# Mutations at the interface between a minibinder and a cyclophilin-like domain

Target, a cyclophilin-like domain-containing protein from Pseudomonadota: MPIGRLGPRVGALLLGLLVLGGCEAGQPAAPGKAAAAAPDAGAASSKPEESRMWMTVNERRFAITLADSAAARAFAALLPLTLDMSELNGNEKYVSLPQALPTNASRPGTIRNGDLMLYGSDTLVVFYLTFDSSYSYTRLGRVDNAAGLAQALGRDGVRVVFTQD

Starting design, a 73-residue minibinder: SEEERKREYEELLEKKEEFKKYSKNPKYSKYRKEFEYLIKRISDFIENSDYLEYPELLDAILDSGRWLIRQPQ

Co-folded model of the target and the binder:
């Protein structure tokens, strides 16, 4: 006898309903400051560039902001990593890491497109849709700009490379 | 109640065994790692007693199992 409760969850084909930003209908007329020359932070400047993490999928790079936590620092210490990630549910890629990391699990309530999470103590999860979840995760970080992430990751297994500058 | 919790626990163990059968079935060998991942999730659900406070997690685990069974073999 299946234990399942009522409530037929129809598929992972949820529409990603976006925020309605009260702005004008059209897109912004100009792409902001396209010419923001990077500030000349000097080569000997110290720390911010050292903490930049990148997730590369095929030929696309996604910047990652790590959480300020022991788990995220331990994850960063494993880099570089090339990982063949598996698909589940149409909304996540996952893979076992080569070692367990410190954990501080909590229930985020809502998973956001681009979230990087640790399930249990050793499973890296990259989410590429926004949805509600009651699972517990240790937060590792998030993709800064998740536009195009789902398309880059695709619907099947995928090779992902994590590096830190 | 205690008796209700014991019955729910036993049902959860049965579902875990069902996923183990899928993970060992040659027909589904392409998805062995995915079924093992679900076995890990349902084991945690049981061990943490999440079914007492978060019963919807079982539905999520079962939905993932059904999603896997529907994938091309």
């Amino acid at each position: 006898m299946p234990i399942g409760r009522l409530g037929p969850r129809v598929g992972a084909l949820l529409l990603g309903l976006l925020v309605l930003g009260g702005c004008e209908a059209g897109q912004p007329a100009a792409p902001g400051k396209a010419a923001a020359a990077a500030p000349d932070a000097g080569a000997a400047s110290s720390k911010p560039e050292e903490s930049r993490m990148w997730m590369t999928v095929n030929e696309r790079r996604f910047a990652i902001t790590l959480a300020d936590s022991a788990a995220a620092r331990a994850f960063a210490a494993l880099l570089p990593l090339t990982l063949d990630m598996s698909e589940l549910n149409g909304n996540e890629k996952y893979v076992s890491l080569p070692q367990a990391l410190p954990t501080n699990a909590s229930r985020p309530g809502t998973i956001r497109n681009g979230d990087l999470m640790l399930y249990g103590s050793d499973t890296l999860v990259v989410f590429y849709l926004t949805f509600d979840s009651s699972y517990s995760y240790t937060r590792l970080g998030r993709v800064d700009n998740a536009a195009g992430l789902a398309q880059a990751l695709g619907r099947d297994g995928v090779r992902v490379v994590f590096t830190q500058d | 109640s205690e008796e209700e919790r014991k019955r729910e626990y036993e049902e959860l163990l049965e579902k875990k065994e069902e996923f183990k059968k899928y993970s060992k079935n040659p027909k589904y060998s392409k998805y062995r790692k995915e079924f093992e991942y679900l076995i890990k999730r349902i084991s945690d659900f049981i061990e943490n007693s999440d079914y007492l406070e978060y019963p919807e997690l079982l539905d999520a685990i079962l939905d993932s199992g059904r999603w896997l069974i529907r994938q091309p073999q």

The site spans target strand residues E87, L88, E92, Y94, Y119, T123 and V125, together with loop residues that include N89, G90, R107, S133, S134, Y135 and Y137. The binder meets it mainly with helix 2, helix 3 and the loop between them. All structures, and all judgments of how a mutation affects binding, come from computation rather than experiment.

Each design carries one mutation in the binder and is compared with the working design, the best found up to that point.

## The target surface around L88 and Y94

S64N alters a serine in binder helix 3 that rests against target L88 and hydrogen-bonds to target N89. Predicted binding is sharply reduced, and the complex cannot be modelled with confidence. Asparagine can also form hydrogen bonds, so its greater size or different geometry is the more likely problem. The starting sequence remains the working design.

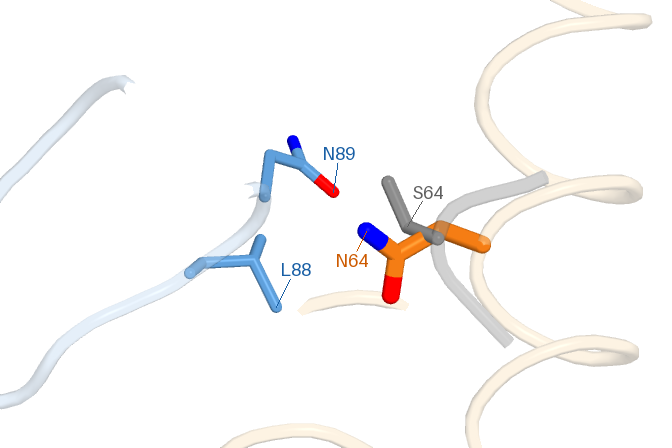
S64N overlaid on the earlier pose near target L88 and N89, with the old side chain gray, the new one orange and target residues blue. Only one of the repeated predictions is pictured each time, with dashes for its possible hydrogen bonds; a bond that most other predictions lack is treated as absent in the text.

E34N replaces a helix 2 glutamate that packs against target Y94. Predicted binding is improved. The binder shifts, and N34 hydrogen-bonds to the backbone of target E87 and to Y94, which also bonds to the binder backbone at this position. A short, neutral amide can both donate and accept hydrogen bonds, which probably suits this strand surface better than a longer acid does. E34N enters the working design.

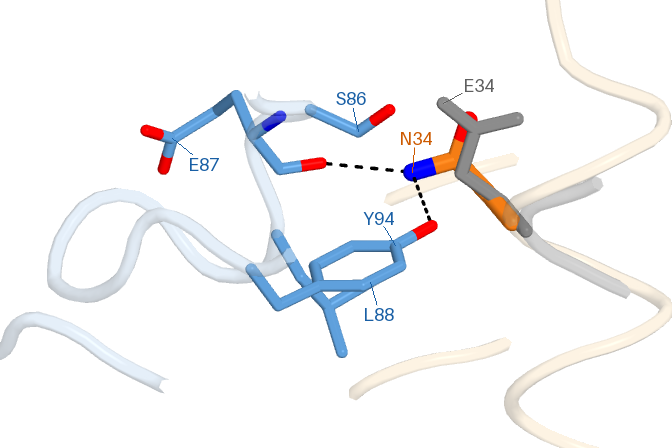
E34N beside target S86, E87, L88 and Y94.

N34I puts a branched hydrocarbon in place of the asparagine bonded to target E87 and Y94. The result is a large reduction in predicted binding, with no reliable placement of the binder. Isoleucine has no side-chain donor or acceptor, which suggests that this position depends on polar contacts. N34 stays.

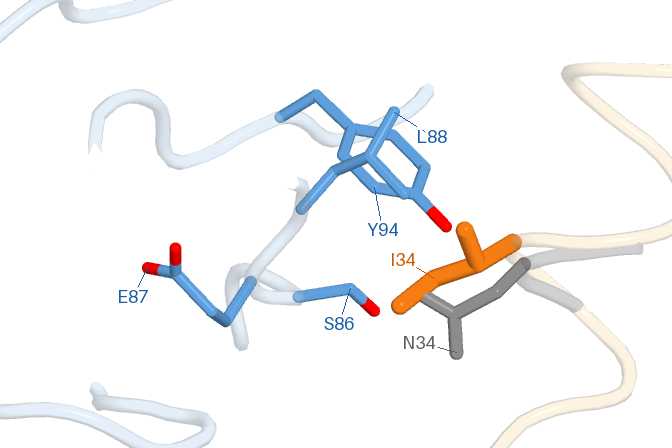
N34I overlaid on the earlier pose near target S86, E87, L88 and Y94.

Y37G removes a helix 2 tyrosine that lies against target L88, Y94, Y119 and T123 and hydrogen-bonds to target E92. Predicted binding is greatly reduced, and the binder's position becomes uncertain. Glycine probably leaves a gap where the ring joined these residues into one packed surface, and it may also loosen the helix.

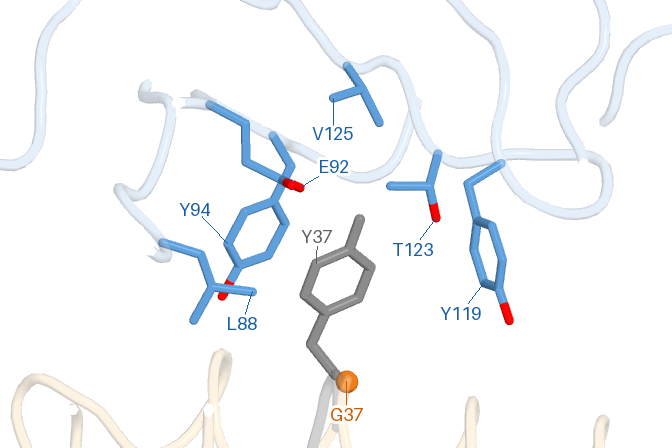
Y37G overlaid on the earlier pose among target L88, E92, Y94, Y119, T123 and V125.

## The target's tyrosines and the S134 loop

E56D shortens a helix 3 glutamate that touches and hydrogen-bonds to target S134. Predicted binding is essentially unchanged. D56 keeps the hydrogen bond without the packing. Elsewhere, binder F45 gains contact with target Y135 and binder S64 loses contact with target L88. Either acid apparently reaches the serine, and the working design keeps E56.

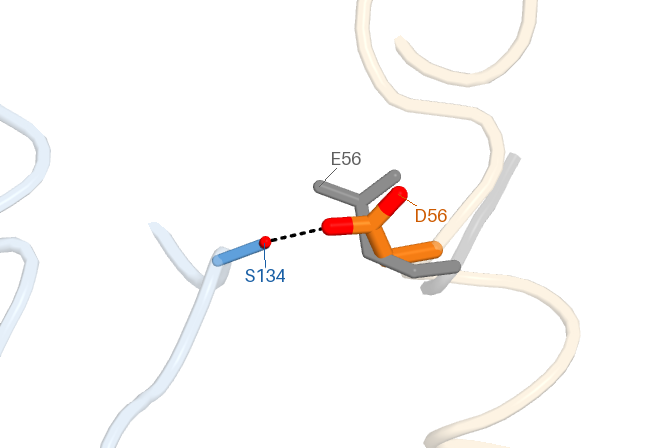
E56D beside target S134.

R41E reverses the charge of a helix 2 arginine that forms a salt bridge with target E92, packs against target Y119, Y135 and Y137, and hydrogen-bonds to Y137. Predicted binding is steeply reduced, and no dependable model of the complex emerges. The mutation would set an acid near E92 while removing the long, flat-ended cation that suits the surrounding aromatic rings.

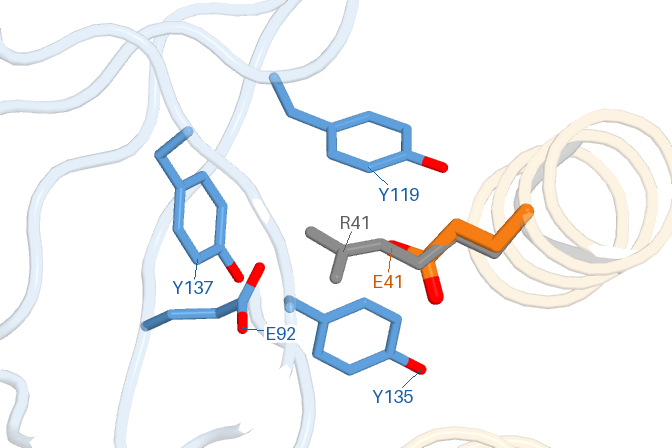
R41E overlaid on the earlier pose among target E92, Y119, Y135 and Y137.

L57Y enlarges a helix 3 leucine that sits against target S134 and Y135. Here predicted binding is much reduced. Y57 retains contact only with Y135, binder E56 loses its hydrogen bond to S134, and binder S64 no longer touches target L88. The rigid ring may fit this loop less well than the compact leucine, disturbing how the helix sits.

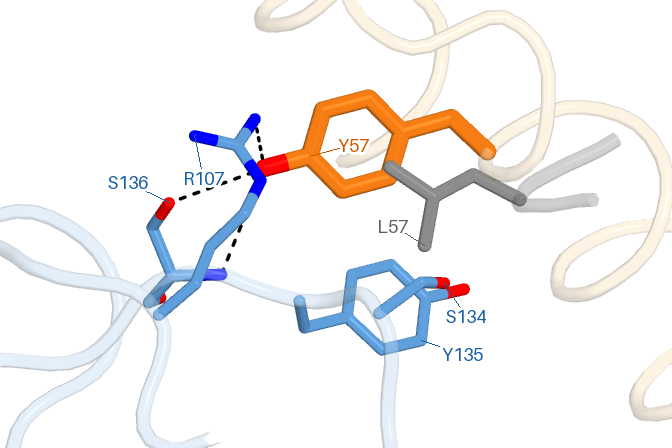
L57Y near target R107, S134, Y135 and S136.

Y37A returns to the binder tyrosine that contacts target L88, E92, Y94, Y119 and T123, this time leaving a methyl group. Predicted binding is greatly reduced, and the binder cannot be placed reliably. Because alanine favors helices, flexibility alone is unlikely to explain the glycine result. Loss of the tyrosine side chain fits both.

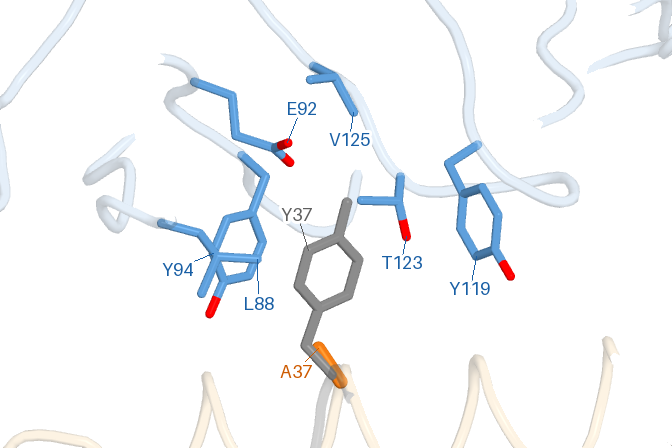
Y37A overlaid on the earlier pose among target L88, E92, Y94, Y119, T123 and V125.

R41Q substitutes a neutral amide for the arginine paired with target E92 and set among the target tyrosines. A large reduction in predicted binding follows, with no trustworthy pose. Glutamine brings no negative charge, so repulsion cannot account for both results at this position. The site more likely needs arginine's positive charge, its reach, or both.

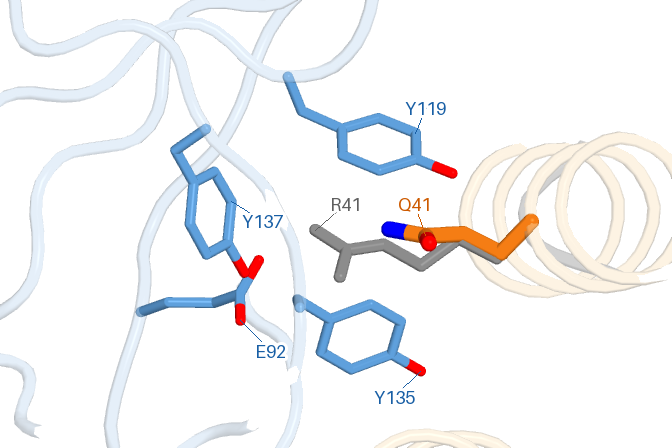
R41Q overlaid on the earlier pose among target E92, Y119, Y135 and Y137.

## The binder's connecting loop and helix 3

D50G removes the side chain of a binder loop aspartate that forms a salt bridge with target R107. Predicted binding is strongly reduced. The binder moves, and G50 makes no consistent contact with the target. The lost charge pair is a plausible cause, although glycine could also make the loop too mobile, and this design does not separate the two effects.

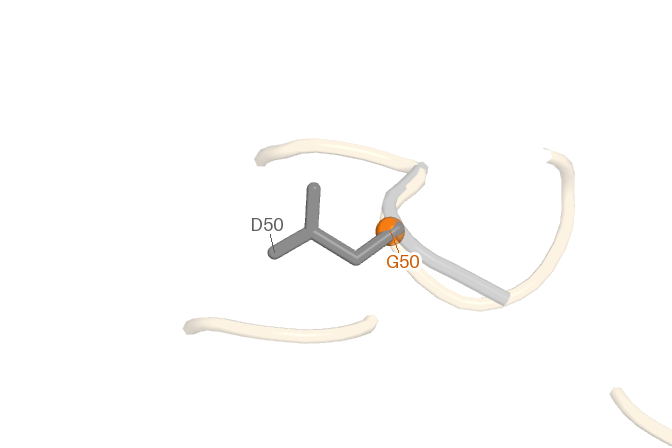
D50G with the earlier binder overlaid on the new pose and no target residue drawn.

A60E lengthens a helix 3 alanine that touches target Y135. With this mutation, predicted binding is improved. E60 keeps the Y135 contact, packs against and hydrogen-bonds to target S133, and bonds to the backbone of target S134, while binder S64 loses its contact with target L88. Glutamate appears to suit this loop because its carbon stem can lie against the ring while its carboxylate reaches hydrogen-bond donors. The working design now carries E34N/A60E.

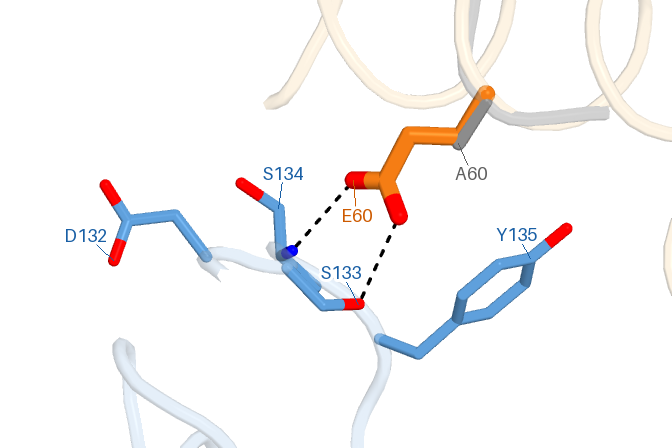
A60E near target D132, S133, S134 and Y135, with the earlier binder overlaid on the new pose.

S64K introduces a long, basic side chain where serine hydrogen-bonds to target N89. Predicted binding is substantially reduced. In a shifted pose, K64 packs against target L88 and N89 and forms a salt bridge with target E92, and binder I61 touches target Y135, but the N89 hydrogen bond is gone. Together with S64N, this suggests that the position favors a small residue, and that a new salt bridge need not repay the cost of fitting a larger one.

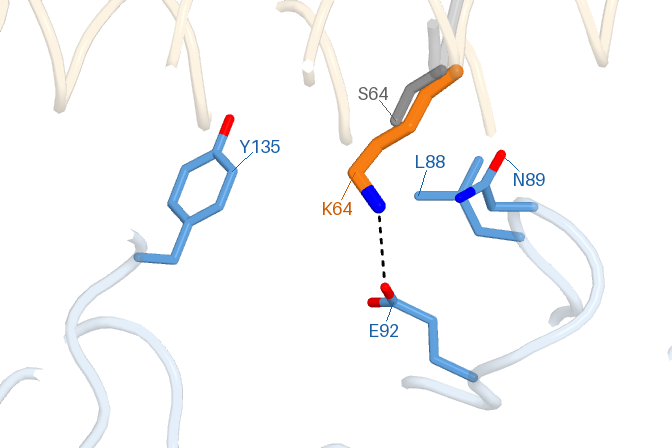
S64K near target L88, N89, E92 and Y135.

## The contacts with target R107 and Y119

Y54H exchanges a binder loop tyrosine, which packs against and hydrogen-bonds to target R107, for a smaller ring. Predicted binding stays about the same. H54 makes both kinds of contact, so histidine seems able to stand in for tyrosine beside the arginine. The mutation is not carried forward.

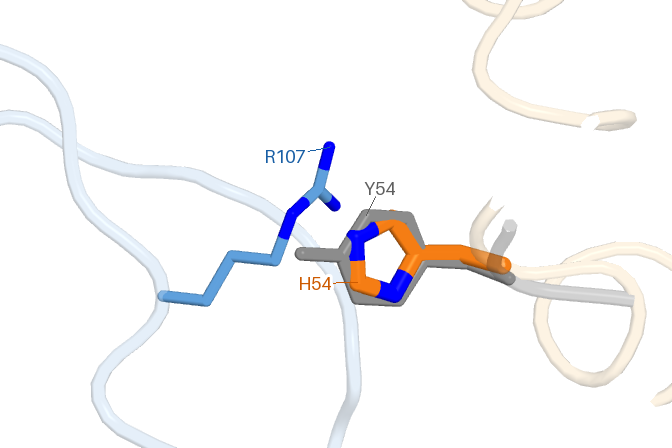
Y54H beside target R107.

Y54V replaces the same R107-contacting tyrosine with a small aliphatic residue. This leaves predicted binding largely unchanged. V54 touches R107 without a hydrogen bond, and the binder shifts: I61 gains contact with target Y135, Y37 leaves target Y119, and E56 leaves target S134. Neither a ring nor a hydrogen bond appears essential at position 54, though the rearrangement may mask a local cost. Y54 is retained.

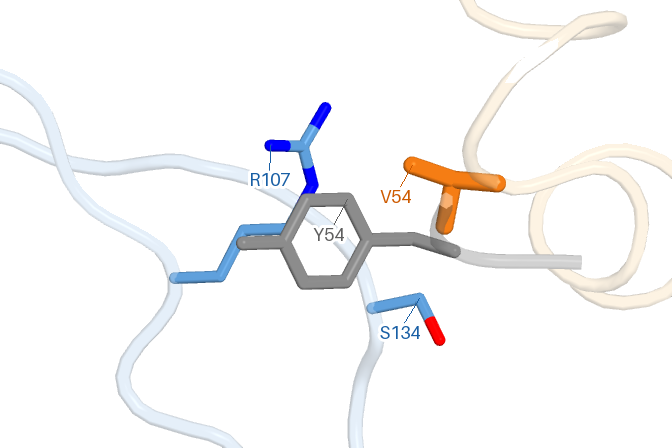
Y54V near target R107 and S134.

D44S shortens a helix 2 aspartate that hydrogen-bonds to target Y119. There is no appreciable change in predicted binding. S44 only grazes Y119, but binder K40 gains a salt bridge with target D122 and a hydrogen bond to target T123. These contacts may compensate, or the original bond may contribute little. The working design keeps D44.

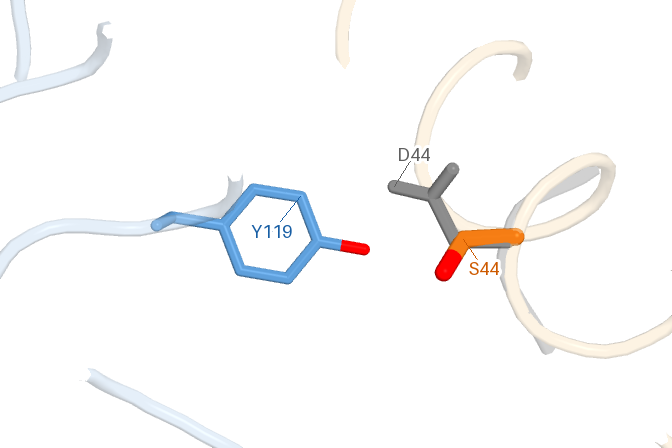
D44S beside target Y119.

## Helix 3 against target S133 and L88

E60I puts a hydrophobic residue in place of the glutamate that contacts target Y135 and hydrogen-bonds to target S133 and the S134 backbone. Predicted binding is heavily reduced. The pose shifts and binder S64 regains contact with target L88, but I60 touches only Y135. Alanine and isoleucine both contact that ring, so glutamate's advantage probably comes from its bonds to the serines. E60 stays.

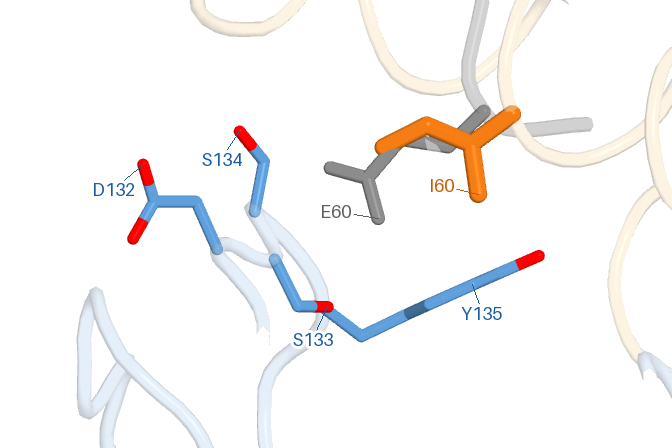
E60I near target D132, S133, S134 and Y135.

L68N makes a helix 3 leucine polar where it packs against target L88. The reduction in predicted binding is large. N68 still touches L88 and hydrogen-bonds to the backbone of target E87 and N89, but the binder moves. Binder L38, I61 and G65 gain contacts, while E56 leaves target S134 and S64 loses its bond to N89. The new hydrogen bonds apparently do not make up for the loss of leucine's nonpolar fit.

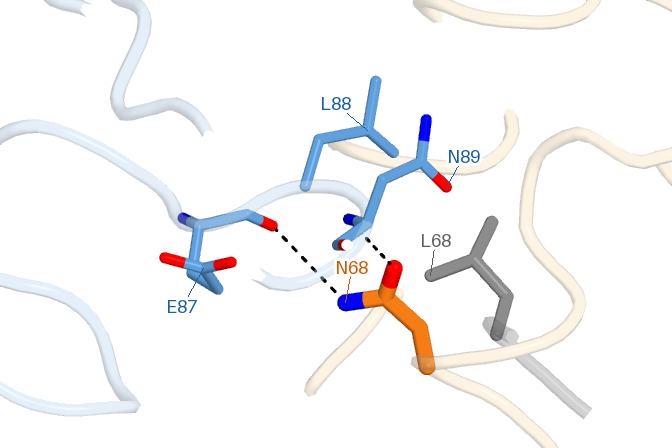
L68N near target E87, L88 and N89.

L68Y places an aromatic ring at the same contact with target L88. Predicted binding is far reduced from that of the working design. Y68 packs against L88 and hydrogen-bonds to the E87 backbone, but neighboring binder W67 loses its own contact with L88, possibly through crowding. Both replacements add backbone hydrogen bonding without a net benefit, which points to leucine's shape and hydrophobicity as the useful features.

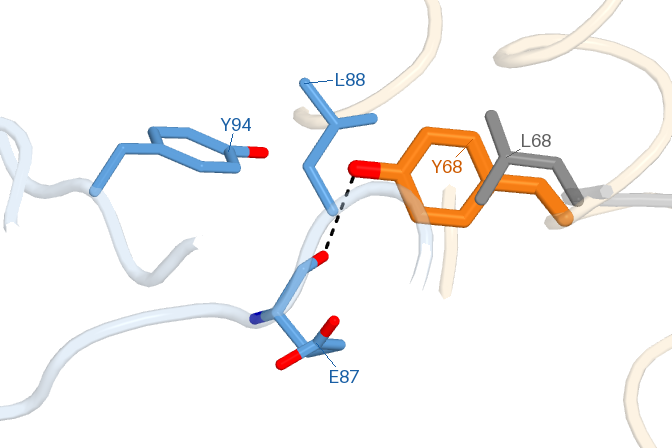
L68Y near target E87, L88 and Y94.

## The resulting interface

The best design overall is E34N/A60E. Its predicted binding is greatly improved over the starting design, and its interface is modelled with confidence.

Final sequence: SEEERKREYEELLEKKEEFKKYSKNPKYSKYRKNFEYLIKRISDFIENSDYLEYPELLDEILDSGRWLIRQPQ

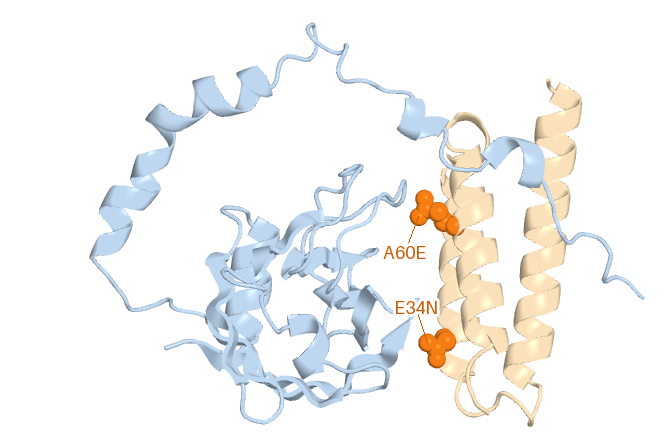
The final complex, with the target pale blue, the binder pale orange and the side chains of N34 and E60 as orange spheres.

The predictions favor a binder whose helix 2 presents a large aromatic residue at position 37, covering target L88, Y94, Y119 and T123, and an arginine at 41, pairing with target E92 among the tyrosines. They also favor well-placed polar groups on either side: a short amide at 34 for the target's E87 backbone and Y94, and a glutamate at 60 for target S133 and the S134 backbone. An aspartate at 50 supplies the partner for target R107.

Along helix 3, the models prefer leucine at 57 against target S134 and Y135, a small serine at 64 beside target N89, and leucine at 68 against target L88. Binder W67 also covers target E87 to G90, but was not varied. Positions 44, 54 and 56 tolerate the smaller residues tried.

The predictions argue against truncating binder Y37 or D50, neutralizing or reversing R41, placing isoleucine at 34 or 60, enlarging L57 or S64, and replacing L68 with a polar or aromatic residue. On this target, an added hydrogen bond or salt bridge appears to help only when the side chain that makes it also fits its surroundings.